Student: The target is bacterial D,D-heptose 1,7-bisphosphate phosphatase: MSSAPAVFLDRDGTLNVQLVRNGTPYPPAALADFRLFPQAAAACRALKTAGYTLVVVTNQPDVGRGTQSQATVEAMHQRLRELIPEIDRIEVCYDPGRGEASRRRKPEPGMVLDAAAVLNLDLRRSWMVGDRWRDMDCGQRAGLRTILIDFAYGEPLRARPDYIAANIRHASEIILAHPLP

The starting minibinder is: SLAERLRDPEVFVAVKRYVARALAELRDRGLDVDEQIDAAWEVSDIYEEDGGEPDDEAAIRTLERLYREVEAAR

The two are predicted to dock like this:
């Protein structure tokens, strides 16, 4: 049987609300601050119903930096799976970002490639949805169609995203309107 | 100097935004700015790692260089 299409989803600023300080987004620090955007669960359900495999791909470098605990991130991800049971897989990279290169830290596509290998995904029919330059560049390197959720962070992009959305609901509507052959 | 002014977080963020916009415009004109975009991403990574404080000397000097390069190319 042929490989399945997927939607790769960033966590912070895509599914759950990010903290913005001086135009720069940061993850929630504690489980109590972890909150989904209002339409995130419904958007994921619609994508799943349409036949997409759903994979979360998230950089959590504060774990590698020692300023966030792995247990707290795991608790957030348990909560995320409870709130959006349609998520098929969560890929996380804890690499601190400076020093050693990591093939899994976005914009490197390793998390996307790992999930595609495990789940037999067809990347040519798959999407990346995120709010940051790392998501766009990661998706482009992996051959994905890209949707930027634009919070006007004022950061450069190497190339235009294929689409721009106001939120995860709008992104899901774009995907459903443009099925890839 | 611009480097001294960049130690003010408001100036640092404003110049980062300006450089990002200028690089996007140069890219849209067909200029090869990949190296400059990579450097701008590095500046952003350092700024975020430092909790939004512009106190890394290499990041400040890289942003100053990017500013001057986009000014010269525009």
């Amino acid at each position: 049987m042929s490989s399945a299409p997927a939607v790769f989803l960033d966590r912070d600023g895509t599914l759950n609300v990010q903290l913005v300080r001086n135009g720069t987004p940061y993850p929630p620090a504690a489980l109590a601050d972890f909150r989904l955007f209002p339409q995130a669960a419904a958007a994921c359900r619609a994508l799943k119903t349409a036949g997409y495999t759903l994979v979360v791909v998230t950089n959590q470098p504060d774990v590698g930096r020692g300023t966030q605990s792995q247990a707290t991130v795991e608790a957030m991800h348990q909560r995320l799976r409870e709130l959006i049971p349609e998520i098929d897989r969560i890929e996380v990279c804890y690499d601190p970002g400076r020093g050693e290169a990591s093939r899994r830290r976005k914009p490197e596509p390793g998390m996307v490639l790992d999930a595609a290998a495990v789940l037999n995904l067809d990347l040519r029919r798959s999407w990346m949805v995120g709010d940051r330059w790392r998501d766009m560049d990661c998706g482009q390197r992996a051959g994905l169609r890209t949707i930027l959720i634009d919070f006007a962070y004022g950061e450069p992009l190497r190339a235009r995203p294929d689409y721009i959305a106001a939120n995860i609901r709008h992104a899901s509507e774009i995907i459903l309107a443009h099925p890839l052959p | 100097s611009l480097a001294e002014r960049l130690r003010d977080p408001e100036v640092f963020v404003a110049v980062k935004r300006y450089v990002a916009r200028a690089l996007a415009e140069l890219r849209d004109r067909g200029l090869d700015v990949d190296e400059q975009i990579d450097a701008a991403w590095e500046v952003s990574d350092i700024y975020e790692e430092d909790g939004g404080e512009p106190d890394d000397e290499a990041a400040i000097r890289t942003l100053e260089r990017l500013y001057r390069e986009v000014e010269a190319a525009r």

Tutor: All structures and mutation effects here are inferred from computational predictions, not measured.

Student: In binder helix 3, W41 contacts the target's W133, D137, P156 and R158, while S44 has no steady partner. What does W41L+S44D do to affinity?

Tutor: It raises predicted affinity, and this variant becomes the template. L41 still packs against W133, P156 and R158, while D44 sits near the like-charged target E155. Binder R27 gains contacts with target R158 and R160, so the smaller leucine may let the helices settle differently, though neither mutation is isolated.

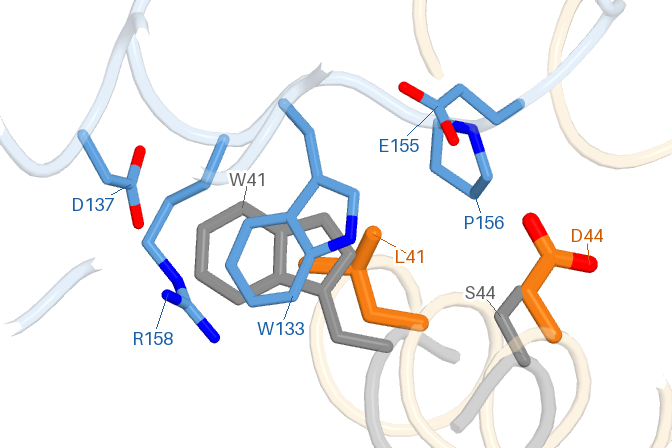
W41L+S44D near target W133, E155, P156 and R158, with old side chains gray, new ones orange and target residues blue. These views use one predicted model apiece and draw its polar contacts as dashes; the text counts only contacts that most of the models share.

Student: Does L41R, at that same packing site, weaken the interaction?

Tutor: Yes, the predicted interaction weakens sharply. R41 forms a salt bridge with target D137 but no longer packs on R158, whose positive charge probably repels it.

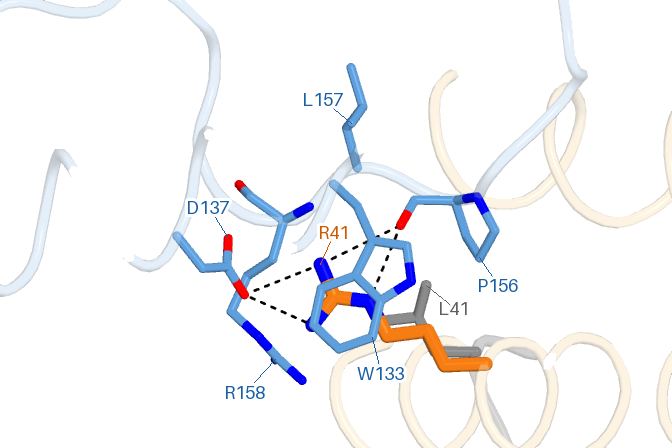
L41R among target W133, D137, P156 and R158.

Student: R27, in binder helix 2, hydrogen-bonds to the target backbone at L157 and R158, and A40 rests on target P156. Evaluate R27L+A40Y.

Tutor: Predicted affinity falls steeply. L27 only grazes that loop, and its side chain cannot hydrogen-bond. Y40 still meets P156, but binder A20 and L41 lose it, perhaps crowded out. Either mutation could be responsible.

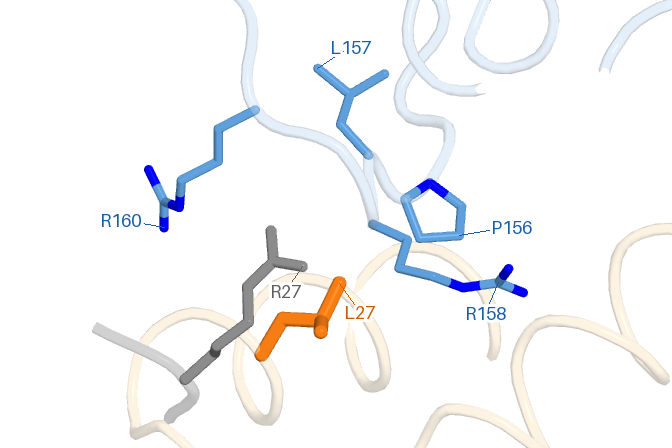
R27L beside target P156, L157, R158 and R160.

Student: Binder Y47, in helix 3, hydrogen-bonds to target N22. What does Y47F do?

Tutor: It raises predicted affinity and is carried forward. F47 packs against N22, and binder R17 regains a hydrogen bond to the target's A152 backbone. The ring apparently suffices here, perhaps seating better without its hydroxyl.

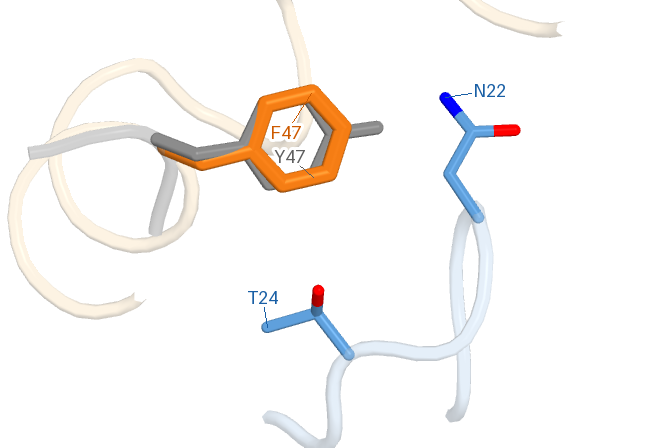
Y47F beside target N22 and T24.

Student: In binder helix 2, R17 hydrogen-bonds to the target backbone at A152 and Y153, as R27 does at L157 and R158. Does R17F+R27Q weaken binding?

Tutor: Yes, considerably, in the prediction, and the binder shifts position. F17 lies against target N22, while Q27 keeps the L157 bond. Loosening both holds on the loop may explain the movement.

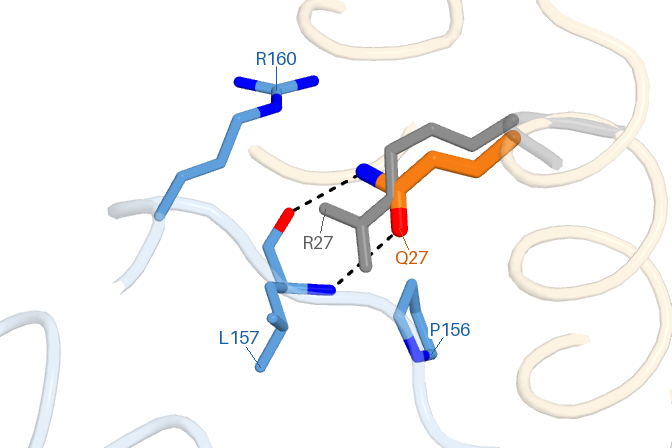
R27Q near target P156, L157 and R160, with the old binder overlaid on the new pose.

Student: Binder K16, also in helix 2, just brushes target G154. Evaluate K16R.

Tutor: There is no discernible effect on predicted affinity, so the template keeps lysine. R16 hydrogen-bonds to target T24 and the backbones of G23 and Y153. Those bonds may only repay the cost of shedding water.

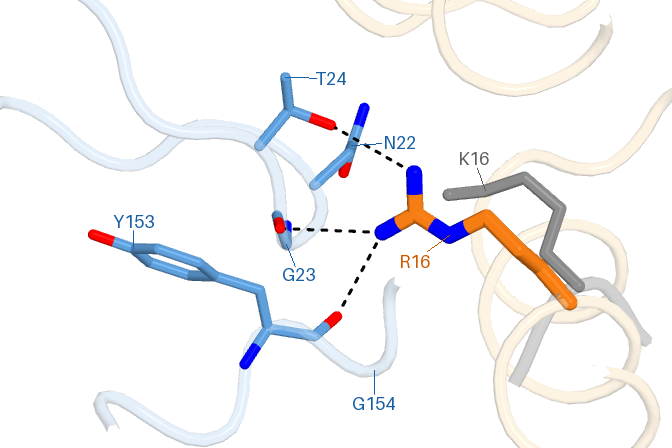
K16R near target G23, T24, Y153 and G154.

Student: Binder D44 sits near the negative target E155. What does D44R do?

Tutor: It lowers predicted affinity markedly. R44 pairs with E155 and bonds to the target's G23 backbone, but approaches the positive R132. Binder F47 and E48 lose their hold on target N22 and Y26, respectively, suggesting that the long, positive side chain disturbs its neighbours.

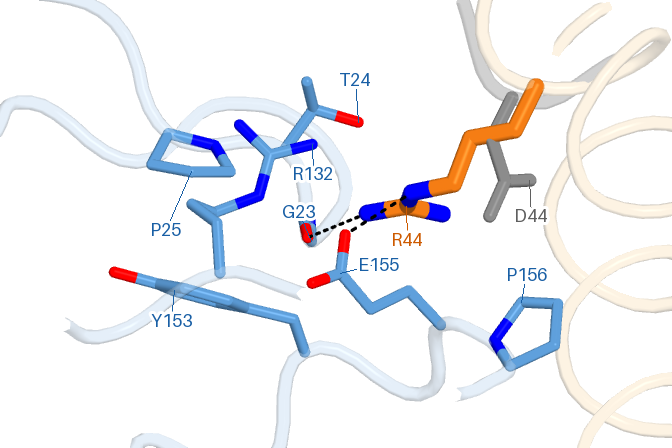
D44R among target G23, R132 and E155.

Student: Binder R17 holds the target backbone at A152 and Y153. Does R17Q weaken the interaction?

Tutor: No, the predicted interaction is essentially unaffected, and R17 stays. Q17 keeps the Y153 bond and packs on target G154, so a neutral hydrogen-bond donor seems sufficient.

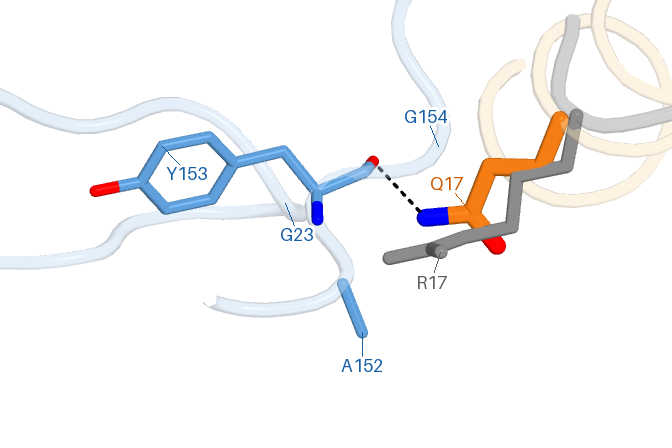
R17Q beside target A152, Y153 and G154.

Student: In binder helix 2, P9 skims target N22 and A24 has no stable contact. G52, in a binder loop, makes backbone hydrogen bonds with target N22 and Y26. Evaluate P9V+A24S+G52A.

Tutor: Predicted affinity increases, making this the template. V9 packs on N22, and A52 keeps the backbone bonds while adding packing against target R21 and Y26. S24 still has no partner. The added nonpolar contact plausibly helps, but the credit cannot be divided.

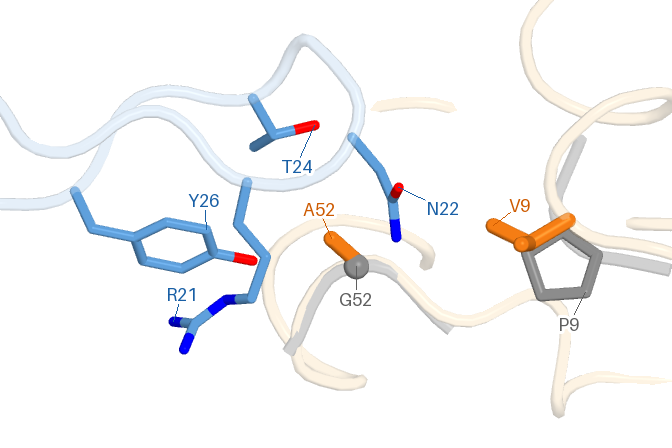
G52A and P9V near target R21, N22 and Y26.

Student: With binder V9 and A52 occupying those sites, what does V9T+A52V do?

Tutor: It lowers predicted affinity. The more polar T9 hardly reaches target N22. V52 still touches R21 but loses the Y26 packing and the backbone bonds. A branched side chain may fit poorly there, though T9 could also contribute.

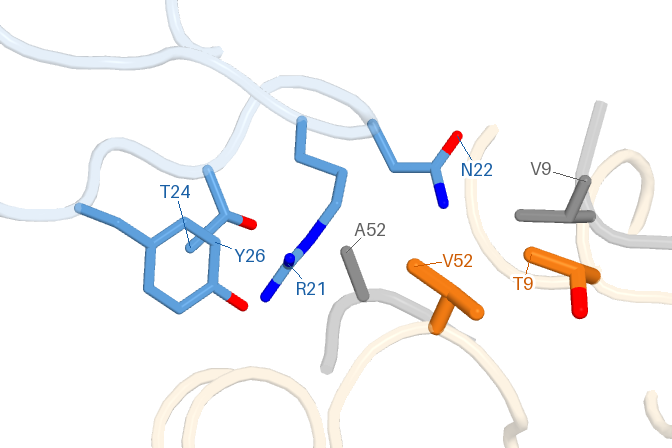
A52V and V9T near target R21, N22 and Y26.

Student: Binder K16 grazes target G154, L41 packs on W133, P156 and R158, and D45 forms a salt bridge with R134. Does K16H+L41D+D45Q weaken binding?

Tutor: Yes, predicted binding is far weaker, and no reliable arrangement emerges. Putting a charge into a packing site while removing a salt bridge is a plausible cause, but the individual effects are unknown.

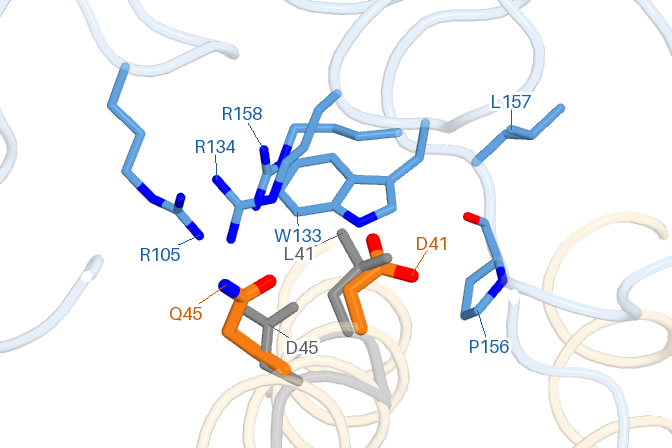
L41D and D45Q near target W133, R134, P156 and R158, overlaid on the template's pose.

Student: Binder R17 bonds to the target's A152 and Y153 backbone, and F47 packs on N22. Evaluate R17Y+F47L.

Tutor: Predicted affinity decreases greatly. Y17 touches target G154 without those bonds. L47 trades N22 packing for a backbone bond to target Y26, while binder E48 loses its own bond there. Losing either the donor at 17 or the ring at 47 could be the cause.

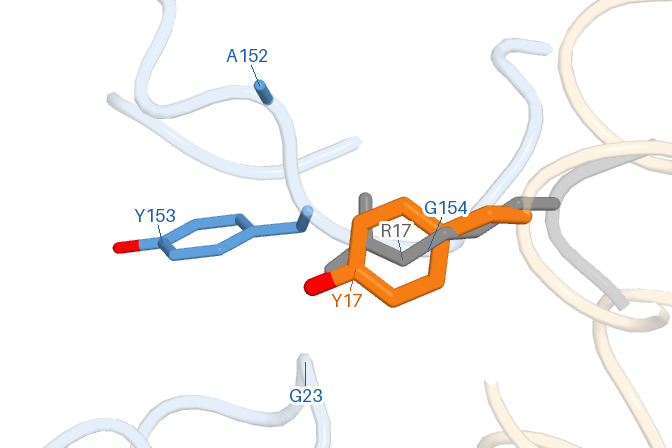
R17Y beside target A152, Y153 and G154.

Student: Binder R27 holds the target's L157 and R158 backbone, and E49, in helix 3, packs on target R65. What does R27Y+E49K do?

Tutor: It lowers predicted affinity. Y27 packs on R158 without the hydrogen bonds, and K49 brings positive charge close to R65. Both changes probably count against it, despite a new bond from binder S24 to target L157.

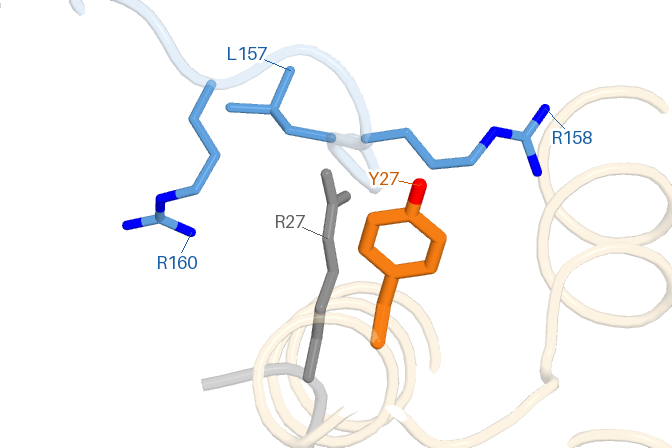
R27Y beside target L157, R158 and R160.

Student: Binder R27 and L41 both contact target R158, and L41 also meets W133 and P156. Does R27I+L41S weaken the interaction?

Tutor: Yes, the predicted interaction weakens drastically, leaving the binder's placement uncertain. Isoleucine lacks arginine's donors and serine lacks leucine's nonpolar bulk, so both grips may be lost.

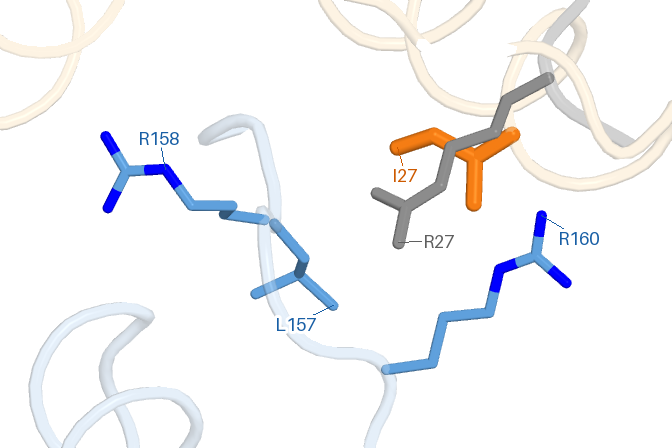
R27I near target L157, R158 and R160, overlaid on the template's pose.

Student: Binder F47 packs on target N22, E48 contacts T24 and Y26 and pairs with R132, and E49 touches R65. Evaluate F47P+E48V+E49L.

Tutor: Predicted affinity plunges, with no trustworthy pose from which to read contacts. Proline may distort helix 3, and the other mutations remove negative charges beside target arginines.

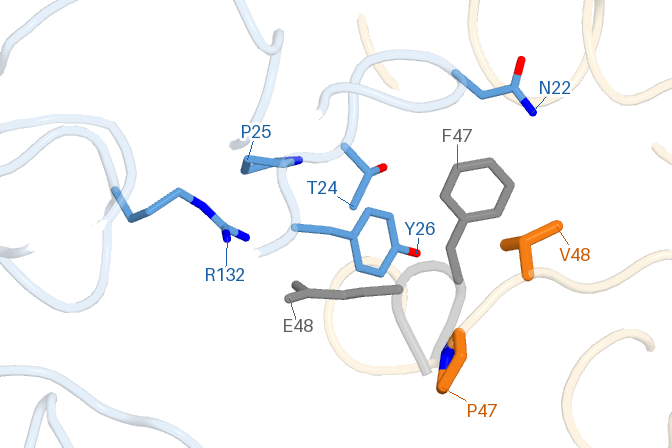
E48V and F47P near target N22, T24, Y26 and R132, overlaid on the template's pose.

Student: Which design is best overall?

Tutor: The template carrying P9V+A24S+W41L+S44D+Y47F+G52A, with a confidently modelled interface and far better predicted binding than the start: SLAERLRDVEVFVAVKRYVARALSELRDRGLDVDEQIDAALEVDDIFEEDGAEPDDEAAIRTLERLYREVEAAR

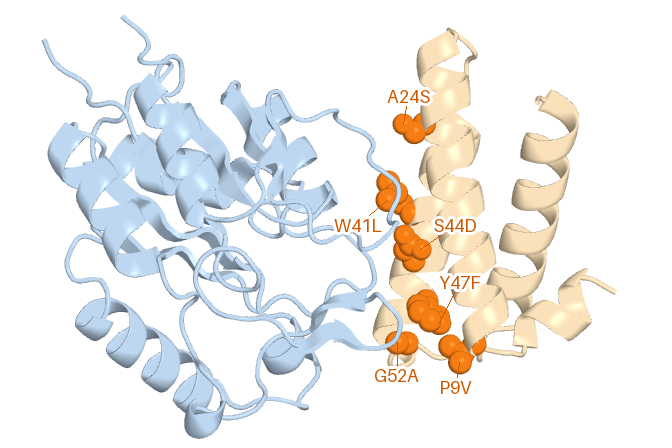
The final complex, with the target pale blue, the binder pale orange and side chains that differ from the start as orange spheres.

Student: What does this target want from a binder?

Tutor: The predictions favor a grip on two stretches. Along the target's A152–R160 loop, they favor backbone hydrogen bonds from binder R27 and from arginine or glutamine at 17, with L41 packing on W133, P156 and R158. At target R21–Y26, they favor close packing from binder V9, F47 and a small A52. Acidic binder residues D28, D38, D45 and E48 complement target R160, R158, R134 and R132, respectively.

They disfavor arginine at binder positions 41 and 44, even though it forms a salt bridge. With less certainty, because these mutations came in combinations, avoid replacing R27, putting aromatics at 17, polar residues at 41 or valine at 52, and stripping the acids from helix 3.